# Antibody Fv variants against an Actinomycetes SCP domain

Target, an SCP domain-containing protein from Actinomycetes: MNSQRSKAGCRAVRANSALQTAAQRHSADMAAKDYFSHTSKDGRTFADRIRAAGYRGSTIGENIAAGQSTASAVMRSWMASSGHRANILNCSFTALGVGHATGGSYGHYWTQDFGG

Starting Fv: VH: EVQLLESGGGLVQPGGSLRLSCAASGFPVSSDRMSWVRQAPGKGLEWVSSISPGNGKTYYADSVKGRFTISRDNSKNTLYLQMNSLRAEDTAVYYCARIVFSFDSNPTNQPVWGQGTTVTVSS VL: QAVLTQPASLSASPGASASLTCTLRSGISVGDNRIYWYQQKPGSPPQYLLRYNDDSHKQQGSGVPSRFSGSKDASANAGILLISGLQSEDEADYYCMILEKSRDVFGGGTKLTVL

The predicted pose of the binder on its target:
Amino acid sequence: MNSQRSKAGCRAVRANSALQTAAQRHSADMAAKDYFSHTSKDGRTFADRIRAAGYRGSTIGENIAAGQSTASAVMRSWMASSGHRANILNCSFTALGVGHATGGSYGHYWTQDFGG
Amino acid sequence: EVQLLESGGGLVQPGGSLRLSCAASGFPVSSDRMSWVRQAPGKGLEWVSSISPGNGKTYYADSVKGRFTISRDNSKNTLYLQMNSLRAEDTAVYYCARIVFSFDSNPTNQPVWGQGTTVTVSS
Amino acid sequence: QAVLTQPASLSASPGASASLTCTLRSGISVGDNRIYWYQQKPGSPPQYLLRYNDDSHKQQGSGVPSRFSGSKDASANAGILLISGLQSEDEADYYCMILEKSRDVFGGGTKLTVL
């Protein structure tokens, strides 16, 4: 993660406990309820989840993935997608939370929540 | 180059057994969901069984549960389907298939099918 | 009710577009499911075309022409395979697939005829 940001001239992001909580909860929810979406089945957006976890920063973003069994495989997939890469390389982000859950039809569910 | 090569099909009597093999090359057989899918003459594709990447959890269609066993041998990079108590309705071409979950564009990381092997269950 | 429903056949002219639908049954949302598409020509195994979840989560098969694309129609609860600029070689059976309850679930297939 931060290696790719350094190559683009961005400062490293730091782990944030509220973003981590939001990301982990979403990954677990997708696995438990067997769905794949930025929108929870109860209608909450990723912004709603991040706020509910206590994050108050004004700039936020989210990447999700399902099926990859390793963090390196997930990172390769995200960097190969222009929308996901844009979040990873957004120099306005300073904070990160990562979620990973097993279960569901795809076996692995991943969430990155970004904050600035 | 990513390939799947099935073997072990043939003619067998009802109640008999066969073991199908699927040799994988170009990727570790344990890295992705692997499936057996069959196609009866003139019919569509019917899922038979799958094995999960990594931990190897197995899944079966109701029509084969208790009679068929999917497995893999990582040292030989090979997927197997042991078929017992065969019935006439099991007659089909059996395909080995790799189901890839990632969305990256690497050509070695995409779904692939084998050529199929024919199983005929007949007296 | 079948989990996935595809029309049995579809005809279109060379150079036109064909829109192949894969409808999920009530209770299974297309928005929740990644759709895999496969092509099968007579006497041959199926071949992977593409998979589509949304514009940020899609993948084109290696060597599959860009005139093949995937999408979803949320109002119809359906996955869509669009084939533009139809060529005679596109005449084939087309299958959609989802993973549902950890099972590979196939549609019944659509025979596309290019006339």

The site is mostly loops, around target D34 to K41, G67 and Q68, and G104 to Y106. Target I64 and A66 lie on a strand, and a largely helical stretch runs from S77 to H84. Binder residues are marked heavy or light and numbered sequentially along each chain. All structures and outcomes here come from computation, and none has been checked by experiment. Each mutant is made from, and compared with, the best design so far, called the incumbent.

## The light-chain loops

Light H57V is predicted to weaken binding, so the starting design remains the incumbent. This CDR-L2 histidine lies against target F36, I64 and H84, and hydrogen-bonds to H84 and the I64 backbone. The valine mutant cannot be placed reliably, but a short side chain with no polar atoms probably cannot do either job.

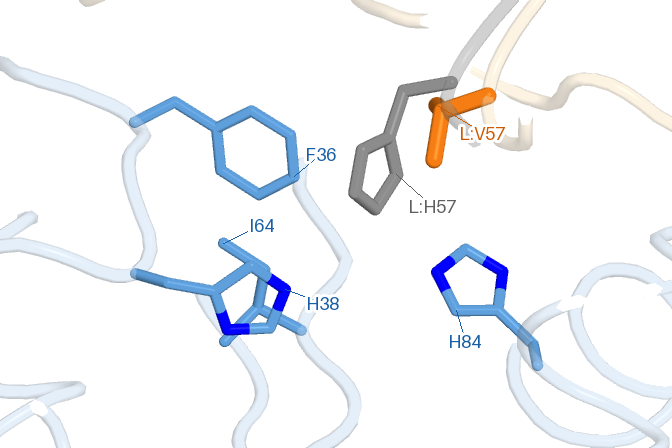
Light H57V beside target F36, H38, I64 and H84, with the old side chain gray, the new one orange and the target blue. In every panel, a dashed line is a polar contact in that particular model; the text goes by what most predictions agree on, which may be fewer bonds.

Light Y36A is predicted to strengthen binding and becomes the incumbent. Neither residue at this CDR-L1 position makes a lasting target contact. Elsewhere, heavy S102 now meets target G67, and heavy F103 gains contact with target F36 and a backbone-to-backbone hydrogen bond with A66, while light R34 loses its close contact with target Y106. Removing the ring may give CDR-H3 room to settle against the target.

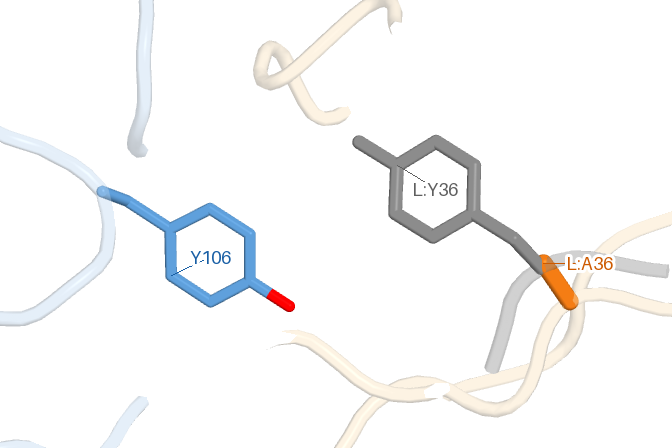
Light Y36A, shown with target Y106.

With light L99K, binding is predicted to weaken sharply, and the edit is dropped. The CDR-L3 leucine rests against target S105 and Y106. No dependable arrangement emerges for lysine, though putting a charge into a partly covered, nonpolar contact is likely to be costly.

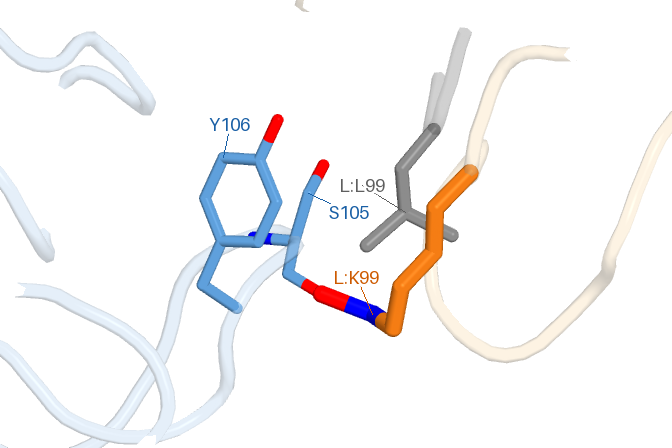
Light L99K next to target S105 and Y106.

## CDR-H3 and its light-chain surroundings

Heavy F103V is predicted to weaken binding greatly and is not kept. The phenylalanine spans target F36, A66 and Y106 while its backbone pairs with that of A66. Where valine would sit is uncertain, but it is plausibly too short to cover that surface.

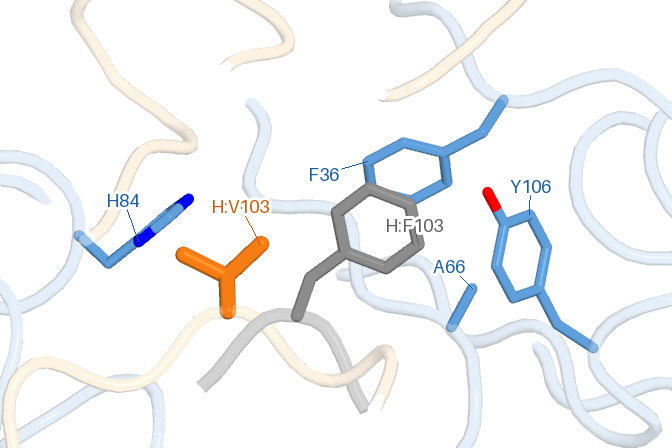
Heavy F103V among target F36, A66, H84 and Y106.

Heavy F101L is predicted to strengthen binding greatly, giving a new incumbent that also carries light Y36A. Both side chains lie against target Y106, so the contacts do not explain the gain. The smaller, more flexible leucine may keep the hydrophobic contact with less crowding.

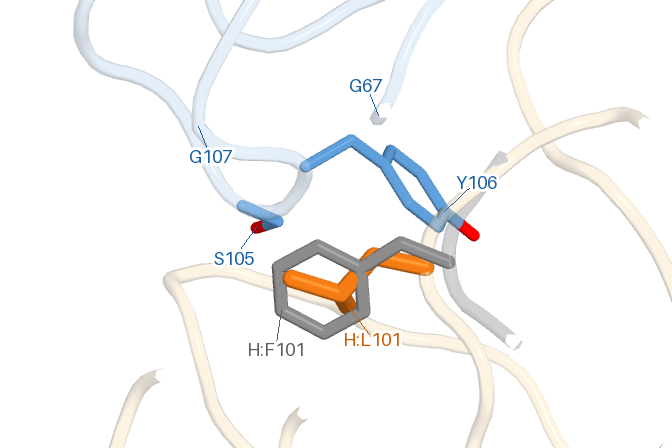
Heavy F101L near target G67, S105, Y106 and G107.

For light R34L + light E100D, the prediction is much weaker binding, and the incumbent stands. Light position 34 only grazes target Y106 with either residue. Light E100 skims target S105, whereas the aspartate comes close to the similarly charged target D34. Heavy F103 also loses its hold on target A66 and Y106, including the backbone bond. Repulsion may contribute, but the two edits cannot be separated.

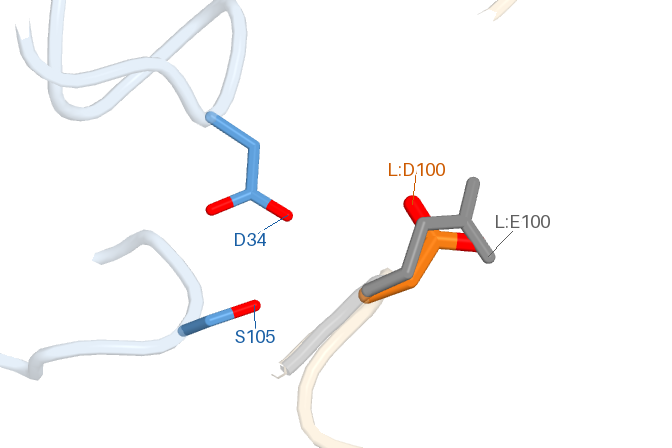
Light E100D, shown with target D34 and S105.

Heavy F103W is predicted to weaken binding, so phenylalanine stays. Its contacts with target F36, A66 and Y106 give way to backbone hydrogen bonds to target Q68 and S77, and heavy D104 loses its own bond to target S77. The larger ring seems to push the loop into a less favorable arrangement.

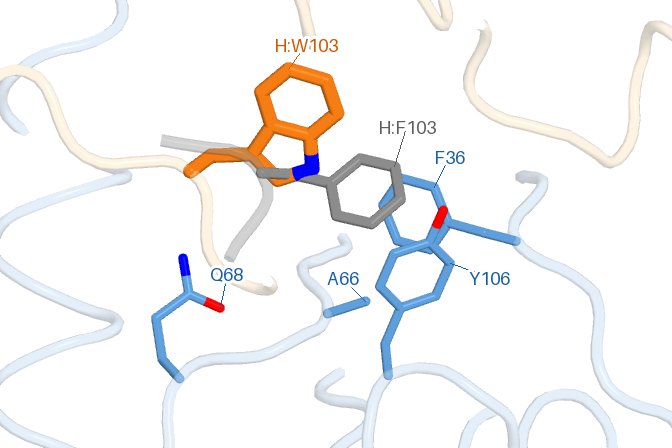
Heavy F103W among target F36, A66, Q68 and Y106.

A large predicted weakening of binding rules out light N53V. In this incumbent the CDR-L2 asparagine only brushes target F36, and valine makes fuller contact, so the contacts do not account for the loss. A beta-branched, nonpolar residue may suit the loop's own shape poorly.

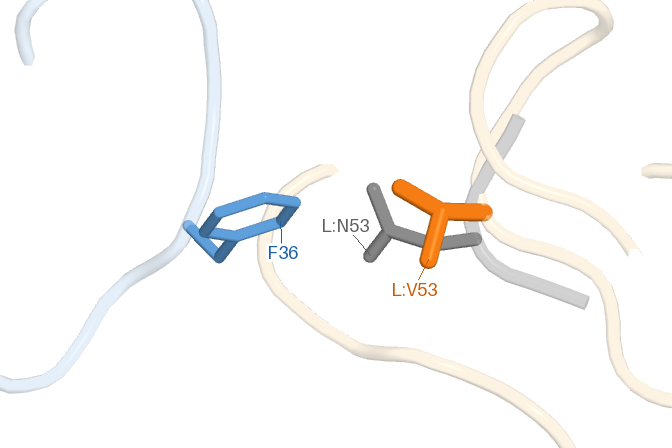
Light N53V beside target F36.

Heavy F103S + light S102M is predicted to weaken binding severely, and neither edit is kept. The new serine retains contact with target F36 and the backbone pairing with A66, and adds another hydrogen bond to that backbone, but lacks the ring's packing against A66 and Y106. The methionine touches target S105 without the former backbone hydrogen bond, and heavy S102 leaves target G67. Either edit could be responsible.

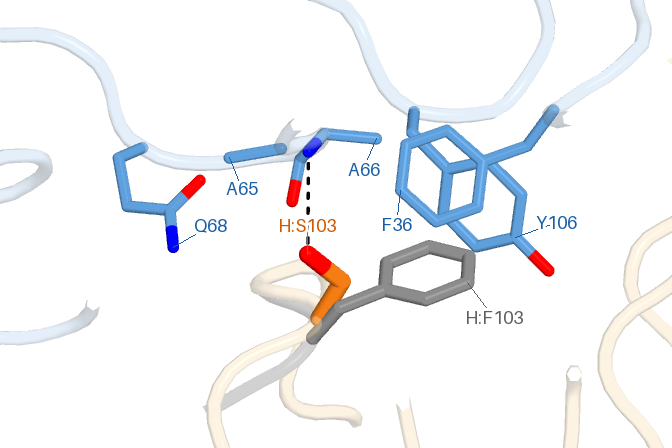
Heavy F103S with target F36, A65, A66, Q68 and Y106.

## Around target Y106 and H84

Light L99Y is predicted to weaken binding, leaving the incumbent in place. Tyrosine meets target S105 and Y106 as leucine does, but light D32 loses contact with target Y35, and light S102 loses its backbone bond to target S105. The extra bulk may displace these nearby parts of the interface.

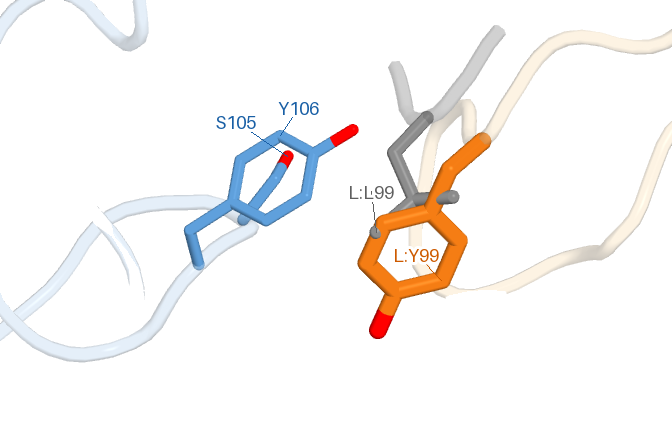
Light L99Y next to target S105 and Y106.

Binding is predicted to weaken markedly with heavy S102P + light R34I, and the pair is set aside. Proline keeps the serine's contacts with target G67 and Q68, and isoleucine nestles against target F36 and Y106. Heavy F103, however, loses its packing with target A66 and Y106 and its backbone bond to A66. Proline might restrict CDR-H3 unfavorably, although this mutant does not isolate it.

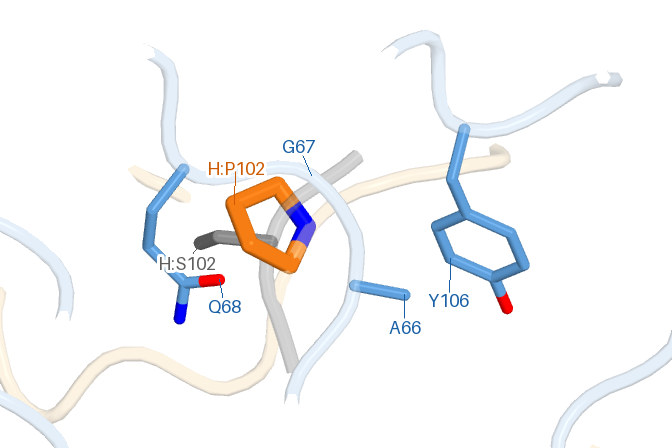
Heavy S102P near target A66, G67, Q68 and Y106.

Light R34I + light S56D is predicted to strengthen binding, and both edits join the incumbent. Where arginine only grazes target Y106, isoleucine engages both F36 and Y106, a nonpolar side chain suited to aromatic neighbors. Light S56 skims target S81 and H84, while aspartate sits firmly against H84. Neither edit can take the credit alone.

Heavy F103 meanwhile gives up target F36 and A66 and gains a backbone hydrogen bond to S77. Its bond to target A66 is therefore dispensable here, and losing it may not explain the earlier setbacks. Because the preceding mutant shares light R34I, suspicion there leans toward the proline.

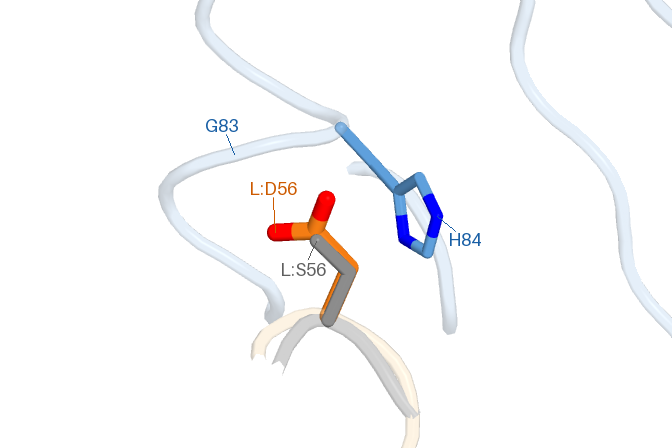
Light S56D beside target G83 and H84.

## The edge near target D34

Light E100L + light S102L is predicted to weaken binding substantially and is not carried forward. Light position 100 stays in marginal contact with target D34 and S105, and light position 102 keeps its backbone bond to target S105. These unchanged contacts offer no explanation, but the leucines may add exposed hydrophobic surface without useful packing.

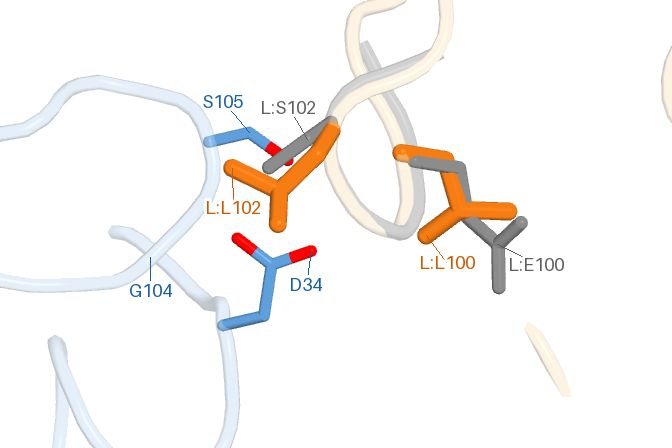
Light E100L + light S102L with target D34, G104 and S105.

Light N33R leaves the incumbent unchanged, as it is predicted to weaken binding greatly. The CDR-L1 asparagine lightly touches target F36, whereas arginine hydrogen-bonds to the backbone of target D34. Heavy F103 gains a backbone bond to target Q68 and light L99 gains contact with target S105, but light E100 ends up near the acidic target D34. That repulsion may outweigh the added contacts.

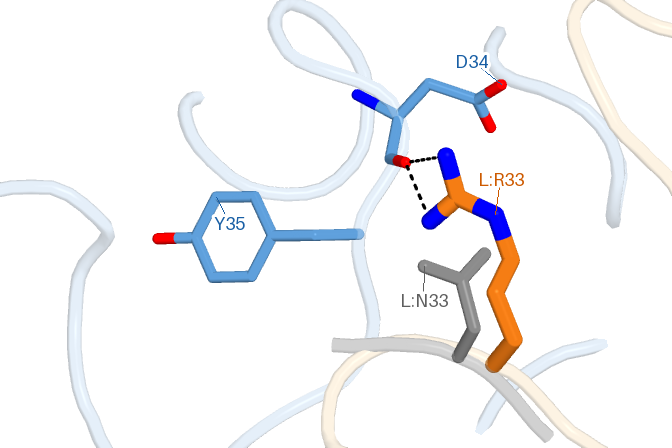
Light N33R beside target D34 and Y35.

## The whole interface

The best design carries heavy F101L + light R34I + light Y36A + light S56D and is predicted to bind far more strongly than the start.

Final Fv: VH: EVQLLESGGGLVQPGGSLRLSCAASGFPVSSDRMSWVRQAPGKGLEWVSSISPGNGKTYYADSVKGRFTISRDNSKNTLYLQMNSLRAEDTAVYYCARIVLSFDSNPTNQPVWGQGTTVTVSS VL: QAVLTQPASLSASPGASASLTCTLRSGISVGDNIIAWYQQKPGSPPQYLLRYNDDDHKQQGSGVPSRFSGSKDASANAGILLISGLQSEDEADYYCMILEKSRDVFGGGTKLTVL

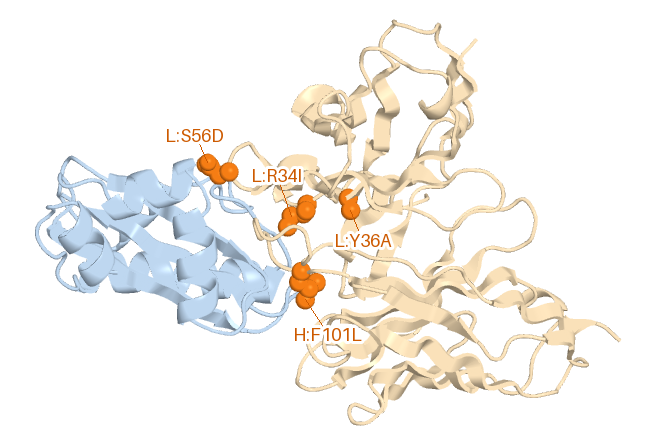
The final complex, with the target pale blue, the binder pale orange and the side chains that differ from the start as orange spheres.

The predictions favor medium-sized aliphatic side chains around target Y106: leucine at heavy 101 and light 99, and isoleucine at light 34, which also reaches target F36. Around target F36, I64 and H84, they favor histidine at light 57 for packing and hydrogen bonding, with asparagine at light 53 and aspartate at light 56. Light I34 and light D56 are supported only as a pair.

Light D32 supplies an acidic partner for target K41, and the backbones of light K101 and light S102 hold target S105. The preferred CDR-H3 keeps heavy S102 against target G67 and Q68, and phenylalanine at heavy 103, even though its final contact is through the backbone. Alanine is favored over tyrosine at light 36, apparently for indirect reasons.

The predictions disfavor lysine or tyrosine at light 99, valine at light 53 or 57, valine or tryptophan at heavy 103, and arginine at light 33. More tentatively, they argue against proline at heavy 102, hydrophobic replacements at light 100 and 102, and any edit that brings an acidic side chain close to target D34.